# Shaping a nanobody against ribosomal protein bL21c

The target is large ribosomal subunit protein bL21c from Pelagomonadales, possibly a single domain of it: MKYAVIEIGGKQLLVEEGKYYATNRLPHKAGSSLSLQRILLCNDKGRRLVGHPYIENLESVEIKATVLEHFKDSKITVFKMKPKKKTRWTKGHRQAQTRIMIDKIETKPN

The starting nanobody is: QVQLQESGGGLVQPGGSLRLSCAASGTISDRRSQGWYRQAPGKERELVASINSYDRPYYAESVEGRFTISRDNVKNTLYLQMNSLKPEDTAMYYCRDYYDDSWGQGTQVTVSS

The two are predicted to dock like this:
Amino acid sequence: MKYAVIEIGGKQLLVEEGKYYATNRLPHKAGSSLSLQRILLCNDKGRRLVGHPYIENLESVEIKATVLEHFKDSKITVFKMKPKKKTRWTKGHRQAQTRIMIDKIETKPN
Amino acid sequence: QVQLQESGGGLVQPGGSLRLSCAASGTISDRRSQGWYRQAPGKERELVASINSYDRPYYAESVEGRFTISRDNVKNTLYLQMNSLKPEDTAMYYCRDYYDDSWGQGTQVTVSS
Repeated sequence: MKYAVIEIGGKQLLVEEGKYYATNRLPHKAGSSLSLQRILLCNDKGRRLVGHPYIENLESVEIKATVLEHFKDSKITVFKMKPKKKTRWTKGHRQAQTRIMIDKIETKPN
Repeated sequence: QVQLQESGGGLVQPGGSLRLSCAASGTISDRRSQGWYRQAPGKERELVASINSYDRPYYAESVEGRFTISRDNVKNTLYLQMNSLKPEDTAMYYCRDYYDDSWGQGTQVTVSS
């Protein structure tokens, strides 16, 4: 199993190779390929690298992601019949988000 | 490095259909995620559809329900079935292999009366 813990968009994510994830809006254009630099942990089929807090030997690990799209999260807060002030607080506040795909998680034994 | 070759573009009337193909050759990764992008004149290249290494598709909102991404892993060929085509689908269409960050040279799709 290939997985890693990364920090991106101000969030820590547990990611697997070939899966989609969402994080806070990133500055990169849709379609951009990213080589992830802030990696806390990487497990490549039992070969485990652990950072303190980040893996410093970035030649030993490659994690690539692609920015798929930017979007705004539509947040609808549903409460039992107490609509007033909560409606105003949640109105219009949509989190800017970025969807990414994890293209590659690889380690090099040396 | 993978090499990618698109085909299947052409001229079609609104409401028509086309199927694009993208043949892959060279060094092919066993953990492949691939996608289709398009670029109209004067516009930036945009995502049309992706398929990840688990065969799970992701579609741009503008094409969802009309386009279908698929692939044949035996033939190493990626497909885009385009139905209910509209003039705004007119663009150069590119395939992409995410693992190698490789692009094809594109195939033109023109939707016009």

The site lies mostly on the target's strands. The binder's CDR2 loop meets target Gly18, Lys19, Tyr20 and Glu69, while CDR3 covers target Lys64, Thr66, Leu68, Met101 and Asp103. CDR1 also touches target Met101, and framework Glu44 pairs with target Lys29.

Every structure and effect described here comes from computational prediction, not from measurement. Each mutant of the binder is compared with the reference, the best design so far.

## CDR2 and the surrounding loops

Y54S+P57I ranks far worse than the starting design. Binder Tyr54 lies against target Gly18 and Lys19, and binder Pro57 grazes target Tyr20. The mutant has no reliable placement, so losing the ring and losing proline's rigidity are both possible causes.

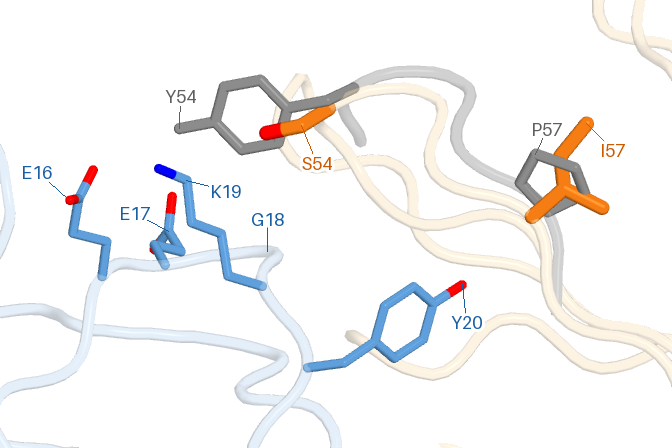
Y54S+P57I laid onto the earlier pose, with old side chains gray, new ones orange and target residues Glu16 to Tyr20 blue. In every panel, a dashed line is a polar contact in that particular model; the discussion ignores those that don't recur across predictions.

S33N+R96Y also ranks far worse. Binder position 33 keeps touching target Met101, but the hydrogen bond from binder Arg96 to the backbone of target Gly31 disappears. Tyrosine may be a poor substitute for that long, flexible donor.

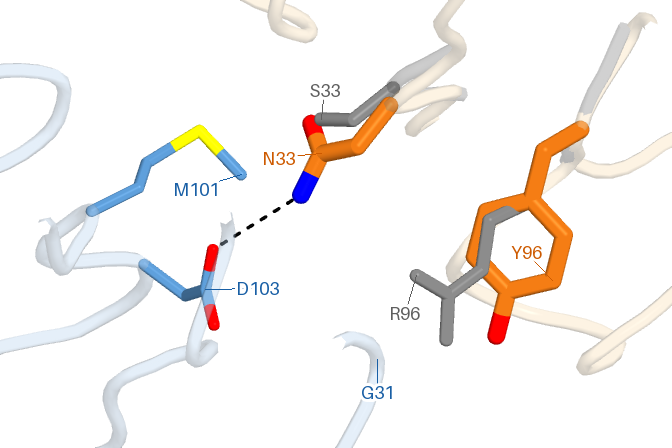
S33N+R96Y near target Gly31, Met101 and Asp103, with the old binder laid onto the new pose.

With S33F+Y58G, the ranking is far worse. Glycine removes a ring that rests on target Tyr20 and hydrogen-bonds to target Glu69 and Arg99, while phenylalanine could crowd target Met101. No dependable pose emerges to separate these explanations.

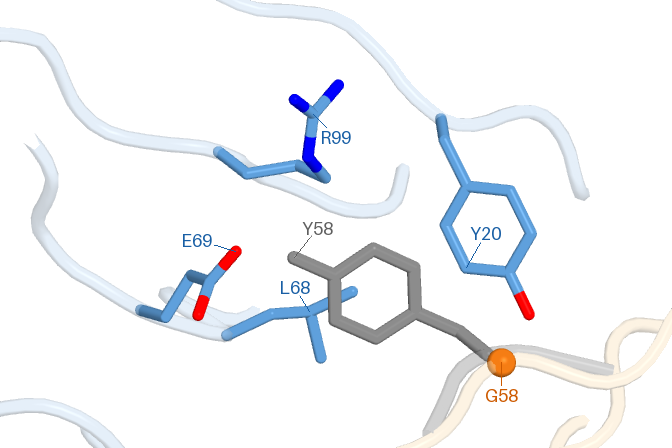
Y58G laid onto the earlier pose, beside target Tyr20, Leu68, Glu69 and Arg99.

I51W+D101R ranks far worse, again without a convincing pose. Binder Ile51 only brushes target Tyr20, as binder Asp101 does target Ser33 and Lys64, so lost contacts explain little. Tryptophan might distort the nanobody, or arginine might repel the lysine.

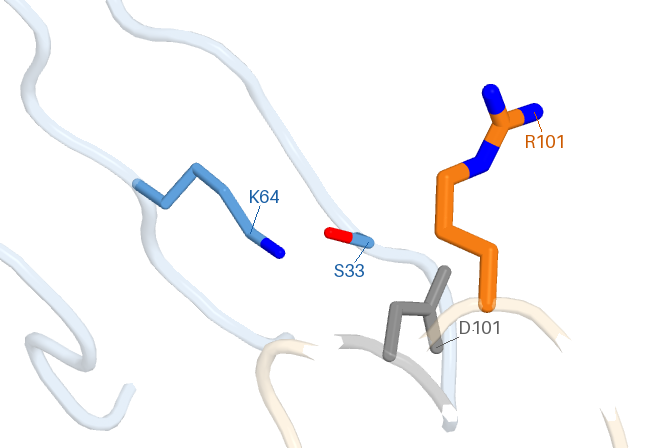
D101R laid onto the earlier pose, near target Ser33 and Lys64.

The R31I+Y58F mutant ranks worse. Binder position 31 has no lasting contact in either form. Binder Phe58 sits against target Leu68 and Glu69 but, lacking a hydroxyl, gives up the hydrogen bonds to target Glu69 and Arg99. Either change could be responsible.

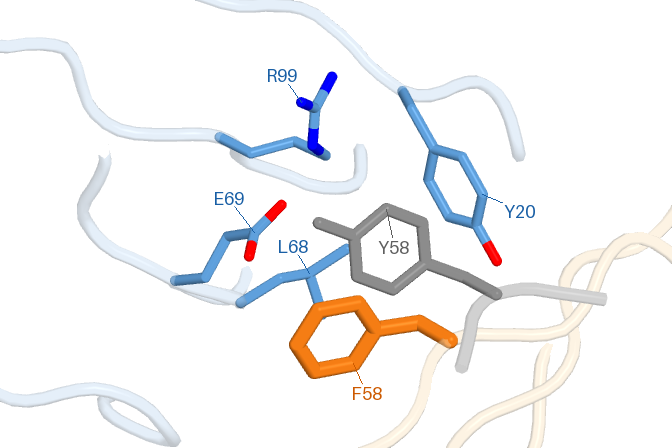
Y58F among target Tyr20, Leu68, Glu69 and Arg99.

N52S+Y58F ranks better and becomes the reference. The smaller binder Ser52 keeps asparagine's hydrogen bond to the backbone of target Gly18 but withdraws from target Tyr20. Binder Phe58 touches that tyrosine along with target Leu68 and Glu69, and framework Tyr37 and Leu47 reach target Gly31. Since the previous mutant shares Y58F, either Ser52 helps, Ile31 hurts, or both.

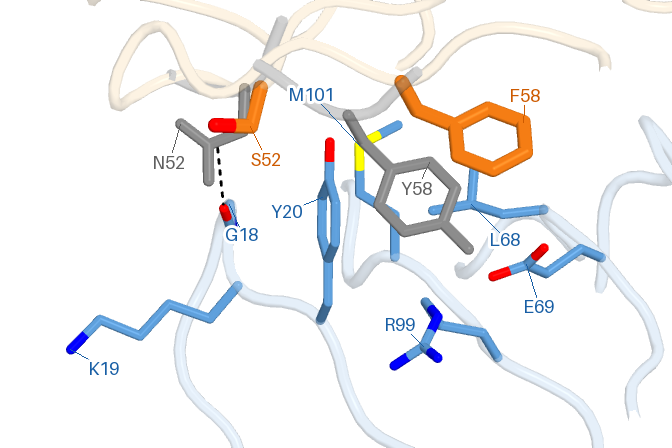
N52S+Y58F with target Gly18, Tyr20, Leu68 and Glu69.

## CDR3 and the charged patch around target Lys64

R56E+Y98R ranks worse than this new reference. Binder position 56 retains its backbone hydrogen bond to target Tyr20 but loses the packing there. Binder Arg98 gains a salt bridge to target Asp103 and a hydrogen bond to target Thr66, yet target Met101 loses contact with binder positions 98 and 33. The polar gains may not repay uncovering a greasy side chain.

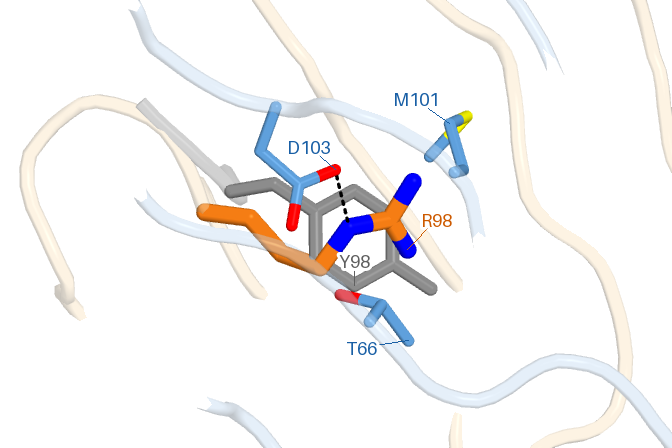
Y98R beside target Thr66, Met101 and Asp103.

Y54F+Y99F comes out far worse. Just two hydroxyls are removed, yet the binder can no longer be placed with confidence. In the reference, binder Tyr99 hydrogen-bonds to target Lys2 and leans on target Lys104, while binder Tyr54 meets target Gly18 and Lys19. At least one of these lysine-rich spots seems to prefer a ring with a polar tip.

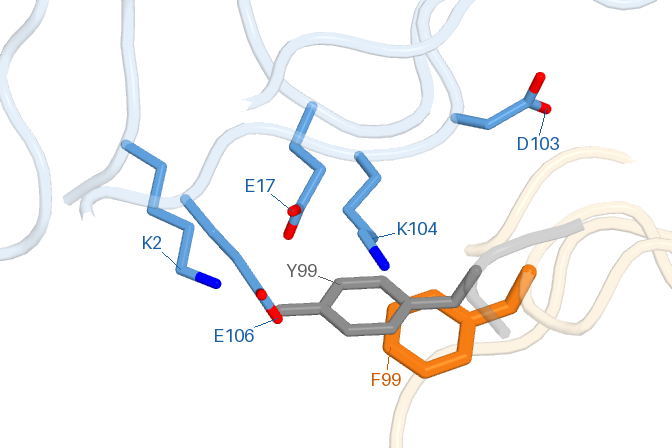
Y99F with target Lys2, Lys104 and Glu106.

Y98M+Y99S+D101N leaves the ranking about the same and is not kept. Binder Met98 abandons the patch around target Met101 for target Gly31, and binder Ser99 and Asn101 make no stable contact. The backbone hydrogen bonds to target Lys64 go too. The contacts do not explain why this costs so little.

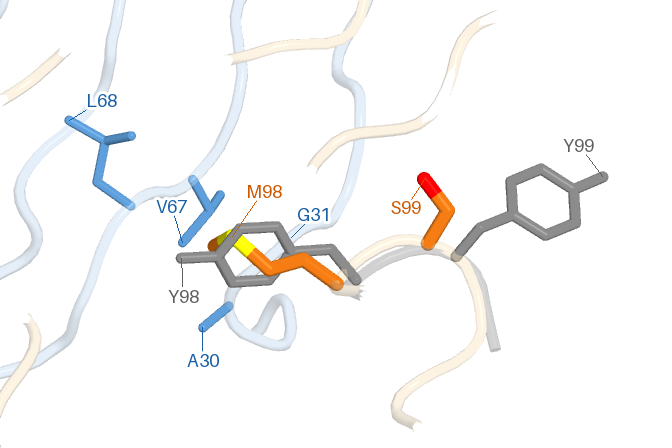
Y98M+Y99S near target Ala30, Gly31, Val67 and Leu68, with the old binder laid onto the new pose.

D30N+D101E ranks worse. Binder position 30 stays off the target, while the longer binder Glu101 reaches target Ser33 and forms a salt bridge with target Lys64. The pose shifts, however, and binder Glu44 loses its bridge to target Lys29. A local gain apparently comes at a price elsewhere.

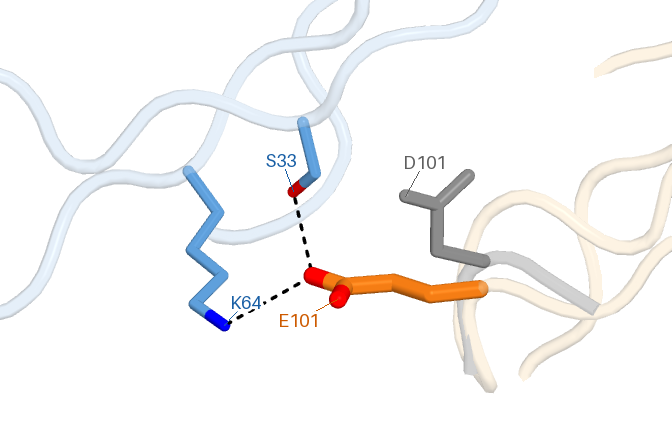
D101E near target Ser33 and Lys64, with the old binder laid onto the new pose.

## Around target Tyr20 and Met101

R56E+D100Y ranks better, and both changes carry forward. Binder Glu56 still rests on target Tyr20, though without the backbone hydrogen bond, and binder Ser53 now bonds to the backbone of target Gly18. Binder Tyr100 has no persistent contact, where aspartate skimmed target Lys64. The benefit may be indirect, through the way the loops settle.

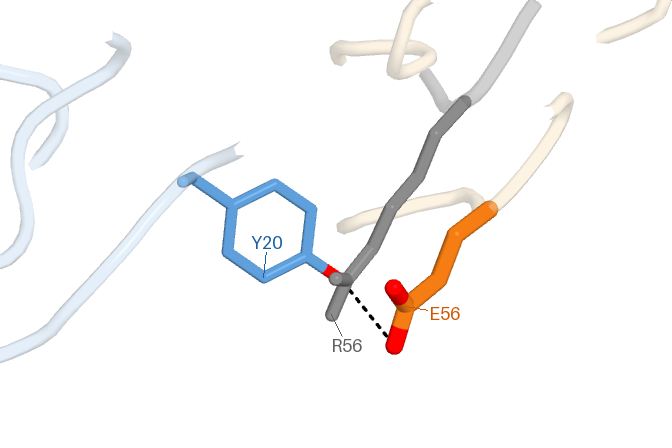
R56E beside target Tyr20.

D30S+S33N+Y98F ranks better again and takes over as the reference. Binder Asn33 stays on target Met101 and adds hydrogen bonds to target Asp103 and the backbone of target Ile102, plausibly because its amide reaches farther than serine's hydroxyl. Binder Phe98 still covers target Thr66, Met101 and Asp103 but leaves target Lys64 and Leu68. Binder position 30 remains out of contact. The new bonds are a tempting explanation, but they depend on context, as they do not appear in S33N+R96Y.

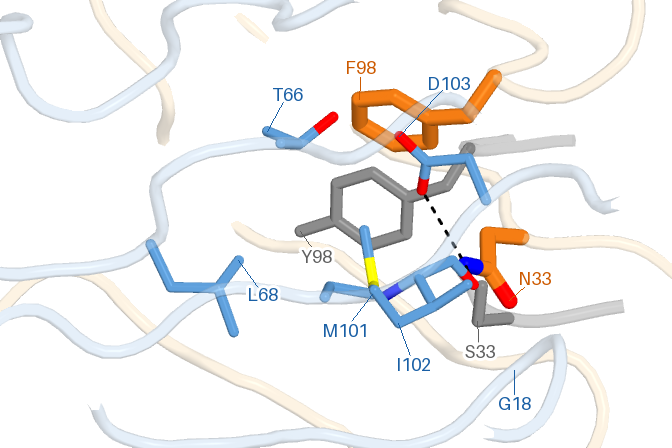
S33N+Y98F with target Thr66, Met101, Ile102 and Asp103.

For F58Y+D101Q, the ranking is far worse. Binder Tyr58 recovers its hydrogen bonds to target Glu69 and Arg99, and binder Gln101 gains one to target Ser33. Meanwhile the framework loses its salt bridge to target Lys29 and its hydrogen bond to target Gly31. The same losses accompany D30N+D101E, suggesting that this edge of the interface matters.

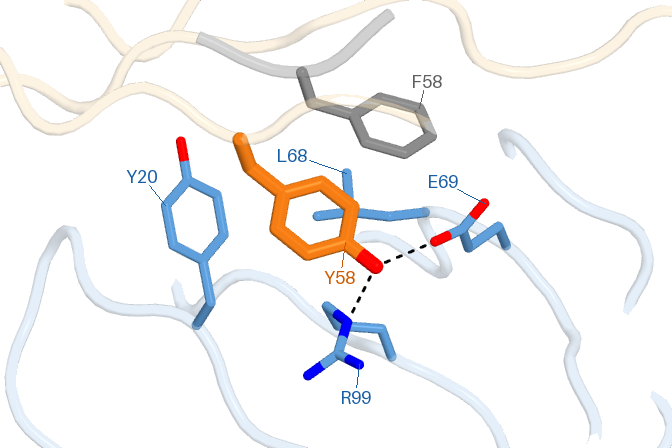
F58Y among target Tyr20, Leu68, Glu69 and Arg99.

S52G+Y54F+E56T likewise ranks far worse. Binder Gly52 hardly reaches target Tyr20, where serine was resting, and binder Phe54 holds target Lys19 but lets go of target Gly18. Binder Thr56 preserves glutamate's contacts, so a looser fit at positions 52 and 54 is the likelier cause.

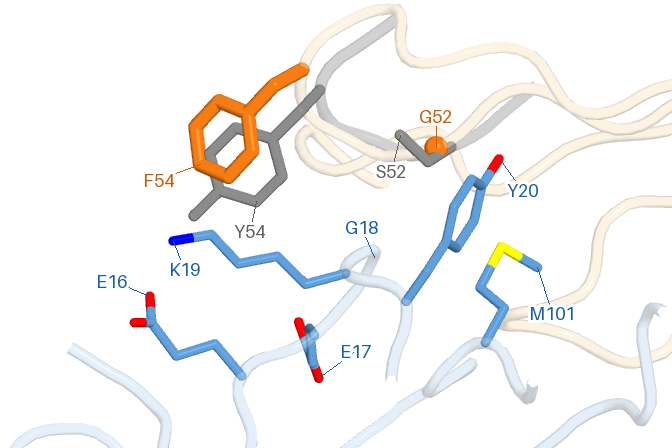
S52G+Y54F with target Gly18, Lys19, Tyr20 and Met101.

The N33L+S53V+Y99V mutant ranks far worse and yields no trustworthy pose. Leucine cannot reproduce the side-chain hydrogen bonds of binder Asn33, nor can valine replace those from binder Tyr99 to target Lys2 and Glu106. Binder Ser53 only skirts target Glu17 and Gly18. These hydrocarbon side chains probably suit such polar surroundings poorly.

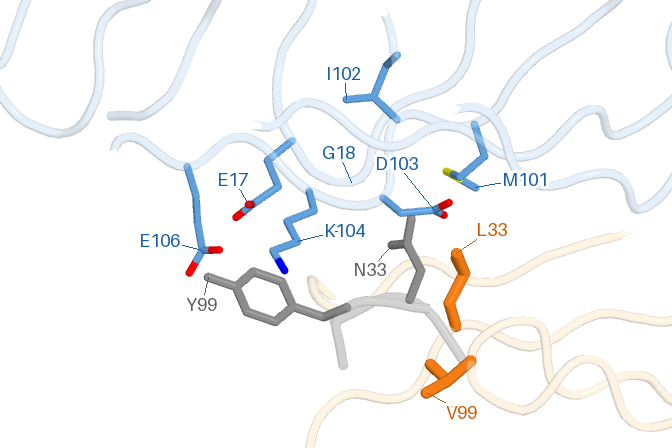
N33L+Y99V with target Met101, Ile102, Asp103, Lys104 and Glu106.

S50I+F98L ranks about level with the reference, which stays in place. Binder position 50 moves from target Met101 to target Thr66, while binder Leu98 keeps only target Asp103. Binder Ser52 picks up target Met101, so neighbors may be covering for the missing ring.

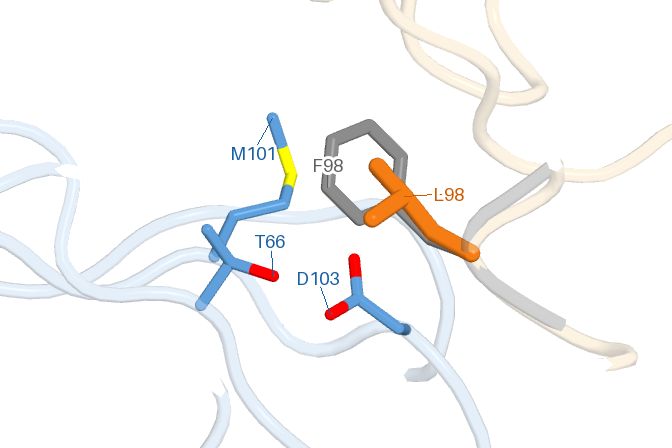
F98L beside target Thr66, Met101 and Asp103.

## The whole interface

The best design carries D30S+S33N+N52S+R56E+Y58F+Y98F+D100Y. It ranks far better than the start, and its interface is predicted with confidence.

Its sequence is: QVQLQESGGGLVQPGGSLRLSCAASGTISSRRNQGWYRQAPGKERELVASISSYDEPFYAESVEGRFTISRDNVKNTLYLQMNSLKPEDTAMYYCRDFYYDSWGQGTQVTVSS

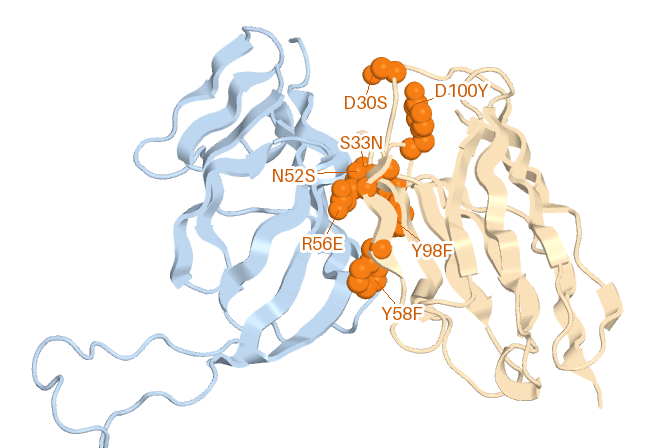
The final complex, with the target pale blue, the binder pale orange and side chains that differ from the start as orange spheres.

What does this target want? Every mutant combines changes, so preferences at single positions are inferences. At the center, the predictions favor covering target Met101 while satisfying the polar groups beside it. Binder Asn33 does both, supported by Ser50 and Phe98. Binder position 98 also appears to tolerate leucine or methionine.

In CDR2, they favor a small serine at 52, tyrosine at 54, glutamate at 56 against target Tyr20, and phenylalanine at 58 over target Leu68 and Glu69. At one edge, binder Tyr99 suits target Lys2, Lys104 and Glu106, although one mutant with serine there holds level. At the other, binder Tyr37, Glu44, Leu47 and Arg96 engage the target stretch from Lys29 to Ser33.

The predictions disfavor mutants that put large hydrophobic residues at binder position 33, introduce glycine at 52 or 58, or replace Tyr54. They also disfavor extra salt bridges and hydrogen bonds that come at the expense of packing on target Met101 or of the framework's hold on target Lys29.